# Substitutions in a nanobody against a DUF2690 protein

The target is a DUF2690 domain-containing protein from Actinomycetes.

Target sequence: MRVLAASVATAGLLLLPATSAHAATAQPASTGPCYTSPSQKNCDRQDPIKQGCNADAVTVAGFTVTRPWGKIELRWSNHCKTNWTRFTAAYESTWAVNVERQSPHLQVGEAVEIAAGGQHYTDMVYAPGPAQACANDVNSDNGACTGYTK

Starting nanobody, numbered sequentially like the target: QVQLQESGGGLVQAGGSLRLSCTASGRPFGVLGMGWFRQAPGKEREFVATVFWYSGSIDYADSVKGRFTISRDNAKNTVYLQMNSLKPEDTAVYYCAATKFFSMYKPSDPTYWGQGTQVTVSS

Predicted complex (target, then binder):
């Protein structure tokens, strides 16, 4: 997936300790690093798959934008209280894809090459309140946002 | 290439107001945000305000919140900075900036820059 390598502007921090001695040690399966208390803000800019937030993810009803050039979906994880964007491109281009929390304002996303029919998802924002999904082609006027959830 | 042209700078007394304009010309495809940075003598260029094109989201530097208002006119490809309650500390060259990305908070973020317009606030 191209999203894992693309973003410099919104680089997430891995919260796992740096240990050189634990070659095969697994983290406990029941604890994700970002959504454990006391601060779920640790999920900002984190990968929804690596953090386990995609396991209960849904596309928010009424928050999909479908156009001849692509489809924009606002994703939601209830157990992480996070949103991210999934975008499907109808044609190959460099697409700017982001998710946006309304307050306090935060945009997470990147410009990425997506092949025709290809899909890209962003890292997350912690957003139990309003969020929206956006995408646009950097080489044309094609672009849209879902609008903010309530 | 996008070209940015500022106007509206000048000399004003403390407590006064100025309105800056910045017009984008050329081929503005993929511009996601436009906004303003400023640079006082001997200091680094700093973020002032931005508006993002598709979302309409607006951000301000803490030092100008409540005093400055950014707005846009899509038909004219123009952004405005209304600067009220000006202080001597607001004296700087104000630069219009535009980005093709989702960040307009650091001097490395903009893709395009204007030439700057001087704002001088006297006591």
């Amino acid at each position: 997936m191209r999203v894992l390598a693309a973003s410099v502007a919104t680089a997430g921090l891995l919260l796992l300790p740096a240990t050189s001695a634990h070659a095969a040690t697994a983290q406990p399966a029941s604890t994700g690093p970002c959504y454990t208390s006391p601060s779920q803000k640790n999920c900002d800019r984190q990968d929804p798959i690596k953090q386990g937030c995609n396991a209960d993810a849904v596309t928010v009803a009424g928050f999909t934008v479908t156009r001849p050039w692509g489809k924009i979906e606002l994703r939601w994880s209830n157990h992480c209280k996070t949103n991210w964007t999934r975008f499907t491109a109808a044609y190959e281009s460099t697409w700017a894809v982001n998710v946006e929390r309304q307050s306090p304002h935060l945009q997470v996303g990147e410009a990425v090459e997506i092949a025709a029919g290809g899909q890209h998802y962003t890292d997350m924002v912690y957003a139990p309140g309003p969020a929206q999904a956006c995408a646009n082609d950097v080489n044309s006027d094609n672009g849209a946002c879902t609008g903010y959830t309530k | 290439q996008v070209q940015l042209q500022e106007s509206g700078g000048g000399l004003v007394q403390a407590g006064g107001s100025l309105r800056l304009s910045c017009t984008a010309s050329g081929r503005p495809f993929g511009v996601l945000g436009m906004g303003w940075f400023r640079q006082a003598p001997g200091k680094e260029r700093e973020f002032v305000a931005t508006v993002f094109w598709y979302s309409g989201s607006i951000d301000y530097a803490d030092s100008v919140k409540g005093r400055f208002t950014i707005s846009r006119d899509n038909a004219k490809n123009t952004v405005y900075l209304q600067m009220n309650s000006l202080k001597p500390e607001d004296t700087a060259v104000y630069y219009c900036a535009a980005t093709k990305f989702f960040s307009m908070y650091k001097p490395s973020d903009p893709t395009y820059w204007g030439q700057g317009t001087q704002v001088t606030v006297s006591s």

Nothing here is measured experimentally; all structures and binding effects are computational predictions.

## 1. F29I+S57Y+F102Y+S103K

The starting nanobody is our first reference. Its Phe29 rests on target residues Asn139 to Asp141, and its Ser57 hydrogen-bonds to target Glu100 and Tyr148. Its Phe102 covers target strand residues Ala96, Val97, Asn98, Gln107, Gly109 and Glu110, while its Ser103 makes no lasting contact. How does this candidate fare?

Prediction: It fares far worse.

No reliable pose emerges. Larger side chains at 57 and 102 may crowd the interface, but the individual effects cannot be separated.

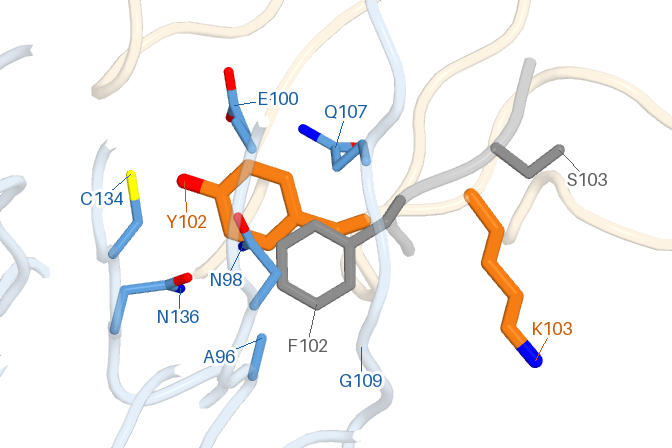
F102Y and S103K near target Ala96, Asn98, Gln107 and Gly109, with old side chains gray, new ones orange and target residues blue. In every panel, a dashed line is a polar contact in that particular model; only those that persist from model to model count as bonds in the text.

## 2. S55L

Binder Ser55, in CDR2, hydrogen-bonds to target Glu100. With leucine here, is binding increased, decreased or unchanged?

Prediction: Greatly decreased.

The candidate's placement is uncertain. Leucine has no hydroxyl to offer the carboxylate, so it probably trades a useful polar contact for unwelcome hydrophobic bulk.

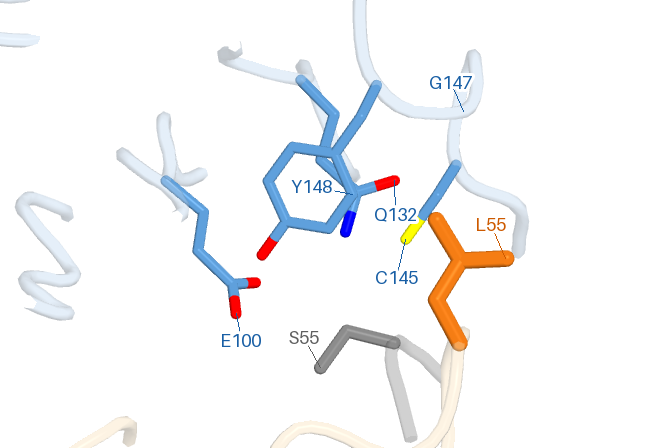
S55L overlaid on the reference pose, near target Glu100, Gln132 and Tyr148.

## 3. D59T

Binder Asp59 lies against His105 in a target loop and hydrogen-bonds to it. Does threonine enhance binding?

Prediction: No, it reduces binding.

The new contacts cannot be read with confidence. Threonine can hydrogen-bond too, but its neutral, branched side chain may suit this histidine less well than a carboxylate does.

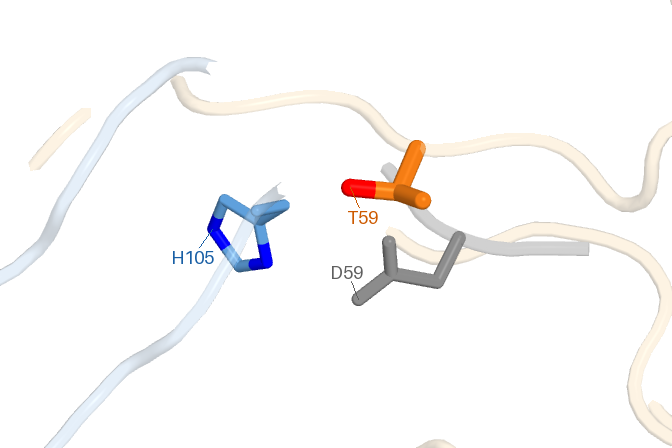
D59T beside target His105.

## 4. V31I+L32V+S57A+S103T

Binder Leu32 touches target Ala96, and binder Ser57 bonds to target Glu100 and Tyr148. The nanobody's Val31 and Ser103 have no consistent partners. Does this candidate bind more tightly than the reference?

Prediction: No, less tightly.

Its docking is unresolved. Losing the hydroxyl at 57 or shortening the side chain at 32 could explain the decline, though neither is tested alone.

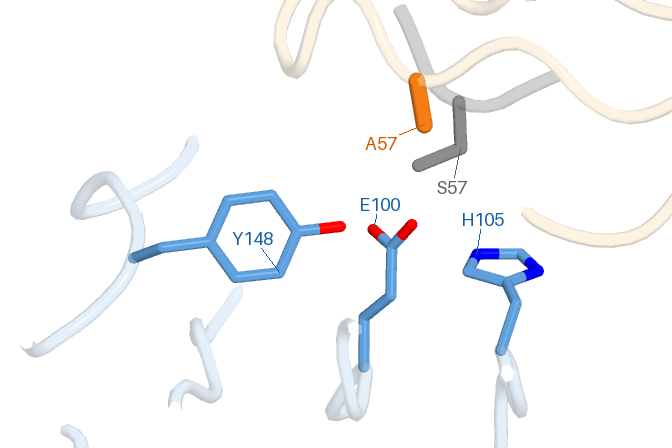
S57A with target Glu100, His105 and Tyr148.

## 5. G30L+Y54R+S55D+S57H

Binder Gly30 grazes the target around Val138, binder Tyr54 leans on target Asn136 and Gly143, and both binder serines bond to target Glu100. Is this candidate worth pursuing for binding?

Prediction: No, it is expected to bind far worse.

There is no dependable pose to inspect. Aspartate at 55 would bring a negative charge close to Glu100, making repulsion one plausible cause among several.

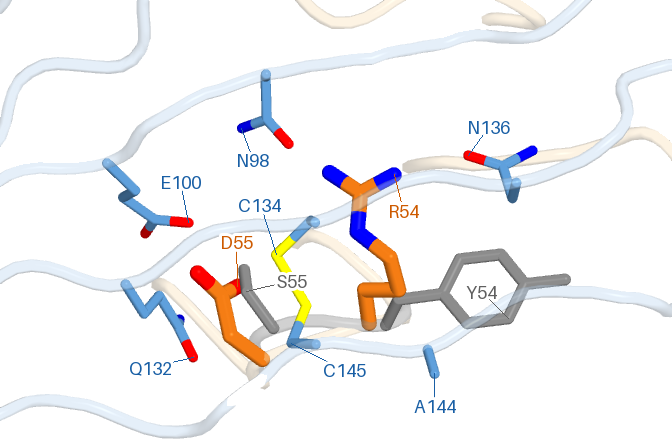
Y54R and S55D overlaid on the reference pose, near target Asn98, Glu100 and Asn136.

## 6. L32W+Y54I+S55G+S57T

Here the binder residues replaced are Leu32 on target Ala96, Tyr54 on target Asn136 and Gly143, and the serines that share target Glu100. What happens to binding strength?

Prediction: It decreases.

The binding geometry is unclear. Glycine removes a hydroxyl, isoleucine replaces a flat ring and tryptophan demands extra room; any of these might contribute.

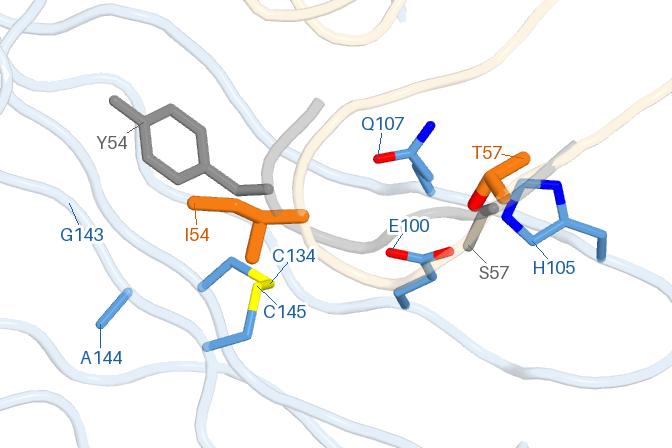
Y54I and S57T overlaid on the reference pose, near target Glu100, His105 and Gly143.

## 7. L32D+Y54L+F102W+Y105N

Binder Leu32 and Phe102 both meet the target strands around Ala96. Binder Tyr54 contacts target Asn136 and Gly143, while binder Tyr105 brushes target His105. How does this candidate compare with the reference?

Prediction: It fares worse.

No trustworthy arrangement is found. Burying aspartate against an alanine is probably costly, and tryptophan may not fit where phenylalanine does, but the other substitutions could matter too.

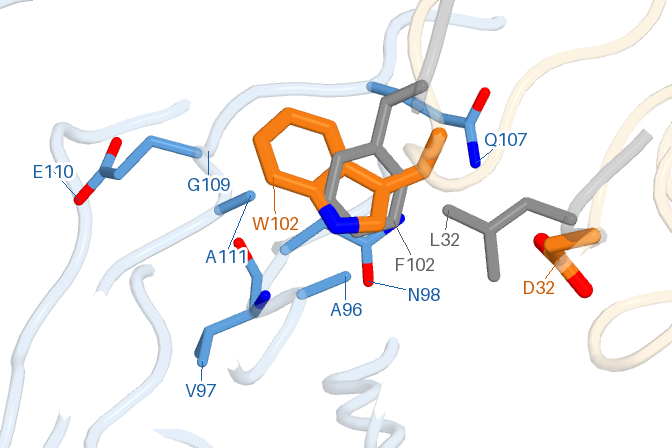
F102W and L32D with target Ala96, Asn98, Gln107 and Ala111.

## 8. Y54E

Binder Tyr54, whose ring lies on target Asn136 and Gly143, now changes alone. How would you classify the effect on binding?

Prediction: A large decrease.

Glutamate's contacts are uncertain, but the loss belongs to this substitution. The patch seems to prefer a broad, neutral ring to a charge that needs water around it.

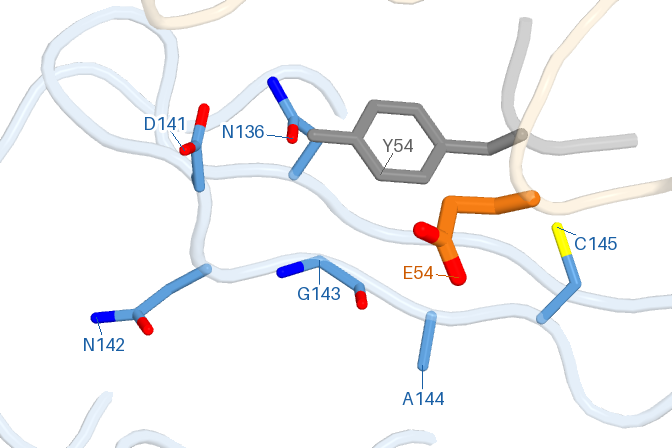
Y54E near target Asn136, Asp141 and Gly143.

## 9. F101R

Binder Phe101, in CDR3, has no persistent contact with the target. Does arginine enhance binding?

Prediction: Yes, it enhances binding, and this candidate becomes the reference.

Arg101 finds no steady partner either, and binder Ser57 loses its bond to target Tyr148. The contacts do not explain the gain, although arginine may suit an exposed position better than phenylalanine.

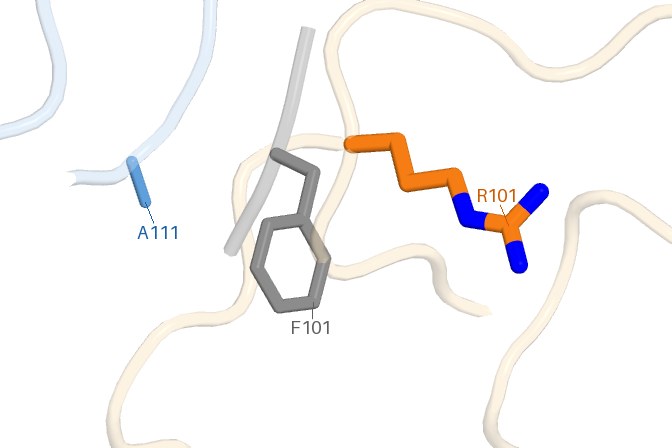
F101R with target Ala111.

## 10. Y54H+S57V+I58L+D59T

With F101R in place, binder Ser57 bonds to target Glu100 and, like binder Asp59, both touches and bonds to target His105. Binder Tyr54 still meets target Asn136 and Gly143; binder Ile58 has no regular partner. Is binding tighter with these substitutions?

Prediction: No, it is far weaker.

The pose is too uncertain to interpret. Valine's side chain cannot replace serine's hydrogen bonds, and D59T is unfavorable alone in candidate 3, so disrupted polar contacts are a likely contributor.

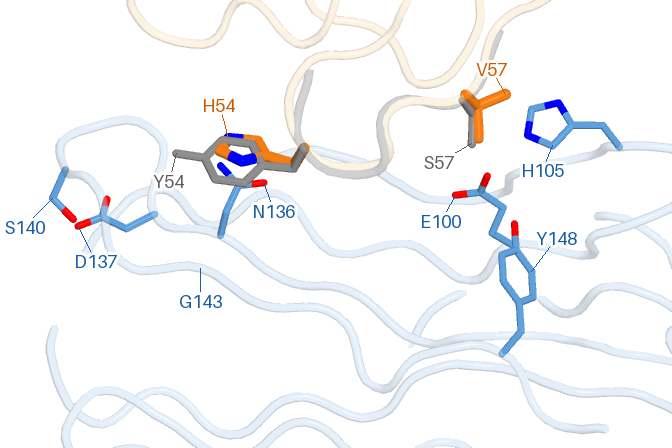
Y54H and S57V overlaid on the reference pose, near target Glu100, His105 and Asn136.

## 11. F29P

In the current reference, binder Phe29 only skims target Val138 and Asn139. Is proline worth pursuing here?

Prediction: Not on its own; computed binding is far worse.

The nanobody cannot be placed reliably. Such light contacts hardly explain so large a loss, so perhaps proline's restricted backbone reshapes CDR1 in this sequence.

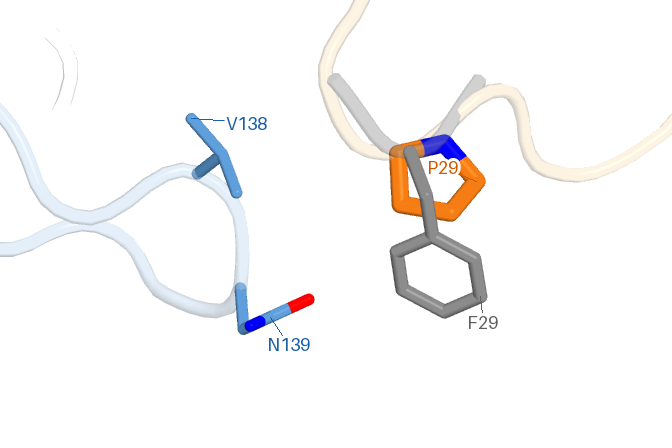
F29P overlaid on the reference pose, beside target Val138 and Asn139.

## 12. F29P+Y54F+K100H+Y105D

Binder Phe29 skims target Val138 and Asn139, and binder Tyr54 rests on target Asn136 and Gly143. The nanobody's Lys100 and Tyr105 make no stable contact in this reference. What is the impact on binding strength?

Prediction: It increases, and all four substitutions join F101R in the new reference.

Phe54 keeps tyrosine's partners and adds target Ala144 and Cys145. Pro29 brushes target Val138, His100 and Asp105 lack steady partners, and binder Ser57 lets go of target His105.

Dropping the hydroxyl may let the ring at 54 settle more fully, but no candidate isolates that change. Notice that F29P, damaging alone, is accommodated in this company.

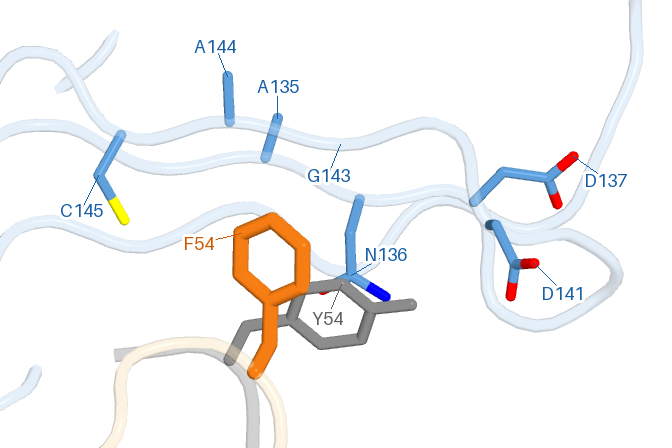
Y54F with target Asn136, Gly143, Ala144 and Cys145.

## 13. L32P

Binder Leu32, in CDR1, still sits against target Ala96. How does proline fare in its place?

Prediction: It fares far worse.

Pro32 also sits against Ala96, so the contact alone does not explain the result. Proline has less reach and no backbone NH, and it may distort the loop.

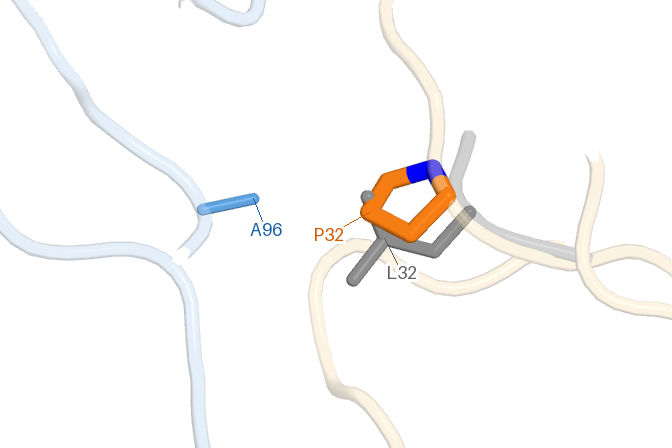
L32P beside target Ala96.

## 14. F52Y

Binder Phe52 lies against target Gln107. Does adding a hydroxyl leave binding increased, decreased or unchanged?

Prediction: About unchanged, so the reference keeps Phe52.

Tyr52 only grazes Gln107, and binder Asp59 stops packing against target His105. Neither packing contact appears decisive in this background.

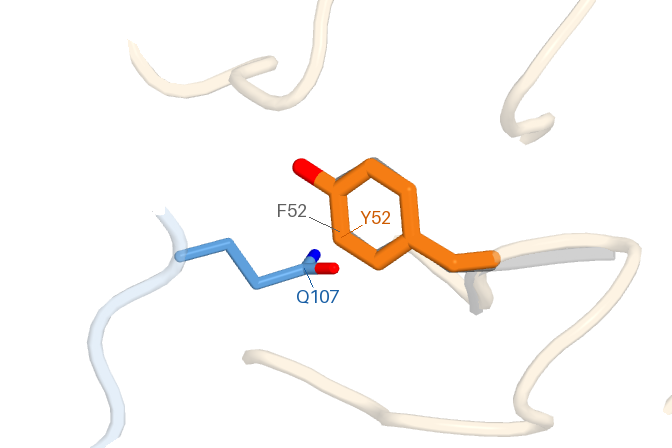
F52Y beside target Gln107.

## 15. G56P

Binder Gly56 sits between the serines at 55 and 57, with no sustained target contact. Does proline enhance binding?

Prediction: Yes, it enhances binding, and G56P is carried forward.

Pro56 has no steady partner itself, but the pose shifts. Binder Leu32 gains target Glu110 and Ala111. Binder Phe54 gains target Ala96 while leaving Gly143 and Ala144, and binder Phe52 leaves target Gln107. Proline may hold CDR2 in a shape that seats the nanobody better on the strands.

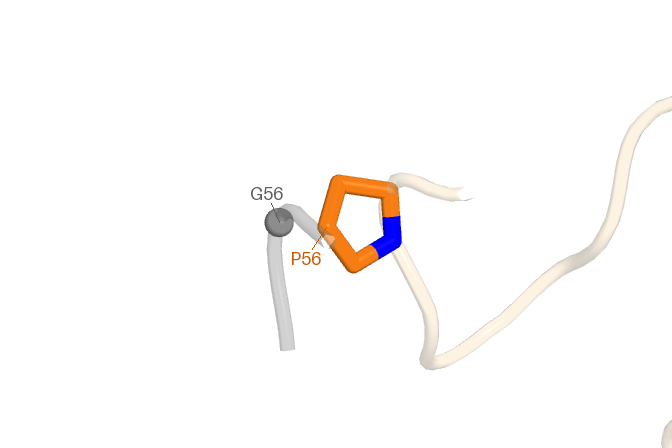
G56P, with no target residue near enough to be drawn.

## What this target wants from a binder

The best design overall is candidate 15, carrying F29P+Y54F+G56P+K100H+F101R+Y105D. It is predicted to bind far better than the starting nanobody, with a confidently modelled interface.

Final sequence: QVQLQESGGGLVQAGGSLRLSCTASGRPPGVLGMGWFRQAPGKEREFVATVFWFSPSIDYADSVKGRFTISRDNAKNTVYLQMNSLKPEDTAVYYCAATHRFSMDKPSDPTYWGQGTQVTVSS

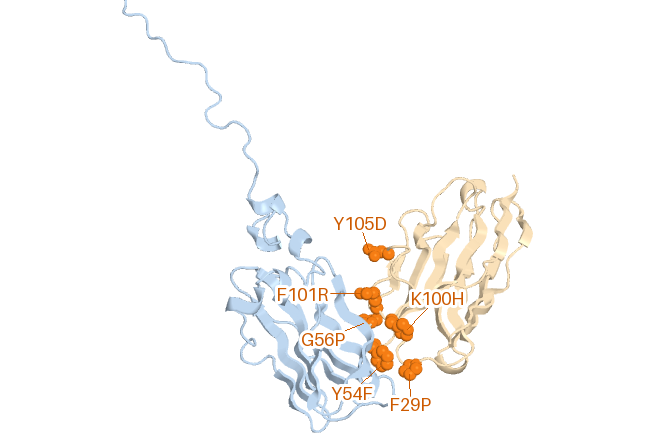
The final complex, with the target pale blue, the binder pale orange and side chains that differ from the start as orange spheres.

The predictions favor hydrophobic side chains gathered around target Ala96. Binder Leu32 covers it along with Glu110 and Ala111, binder Phe54 along with Asn136 and Val138, and binder Phe102 along with Asn98, Gln107 and Gly109. This suggests keeping leucine at 32 and neutral aromatic rings at 54 and 102, although 102 is never varied alone.

Hydrogen bonds complete the modelled interface. Binder His100 and Phe102 pair backbone to backbone with target Ala111 and Gly109, respectively, and Phe102 makes another backbone hydrogen bond with target Gln107. Binder Ser55 now bonds to Gln107 as well, and a small polar side chain is favored there. Away from direct contact, the predictions favor proline at 56 and arginine at 101.

They disfavor glutamate at 54, leucine at 55, proline at 32 and, at least in the starting design, threonine at 59. Proline at 29 is supported only together with its accompanying substitutions.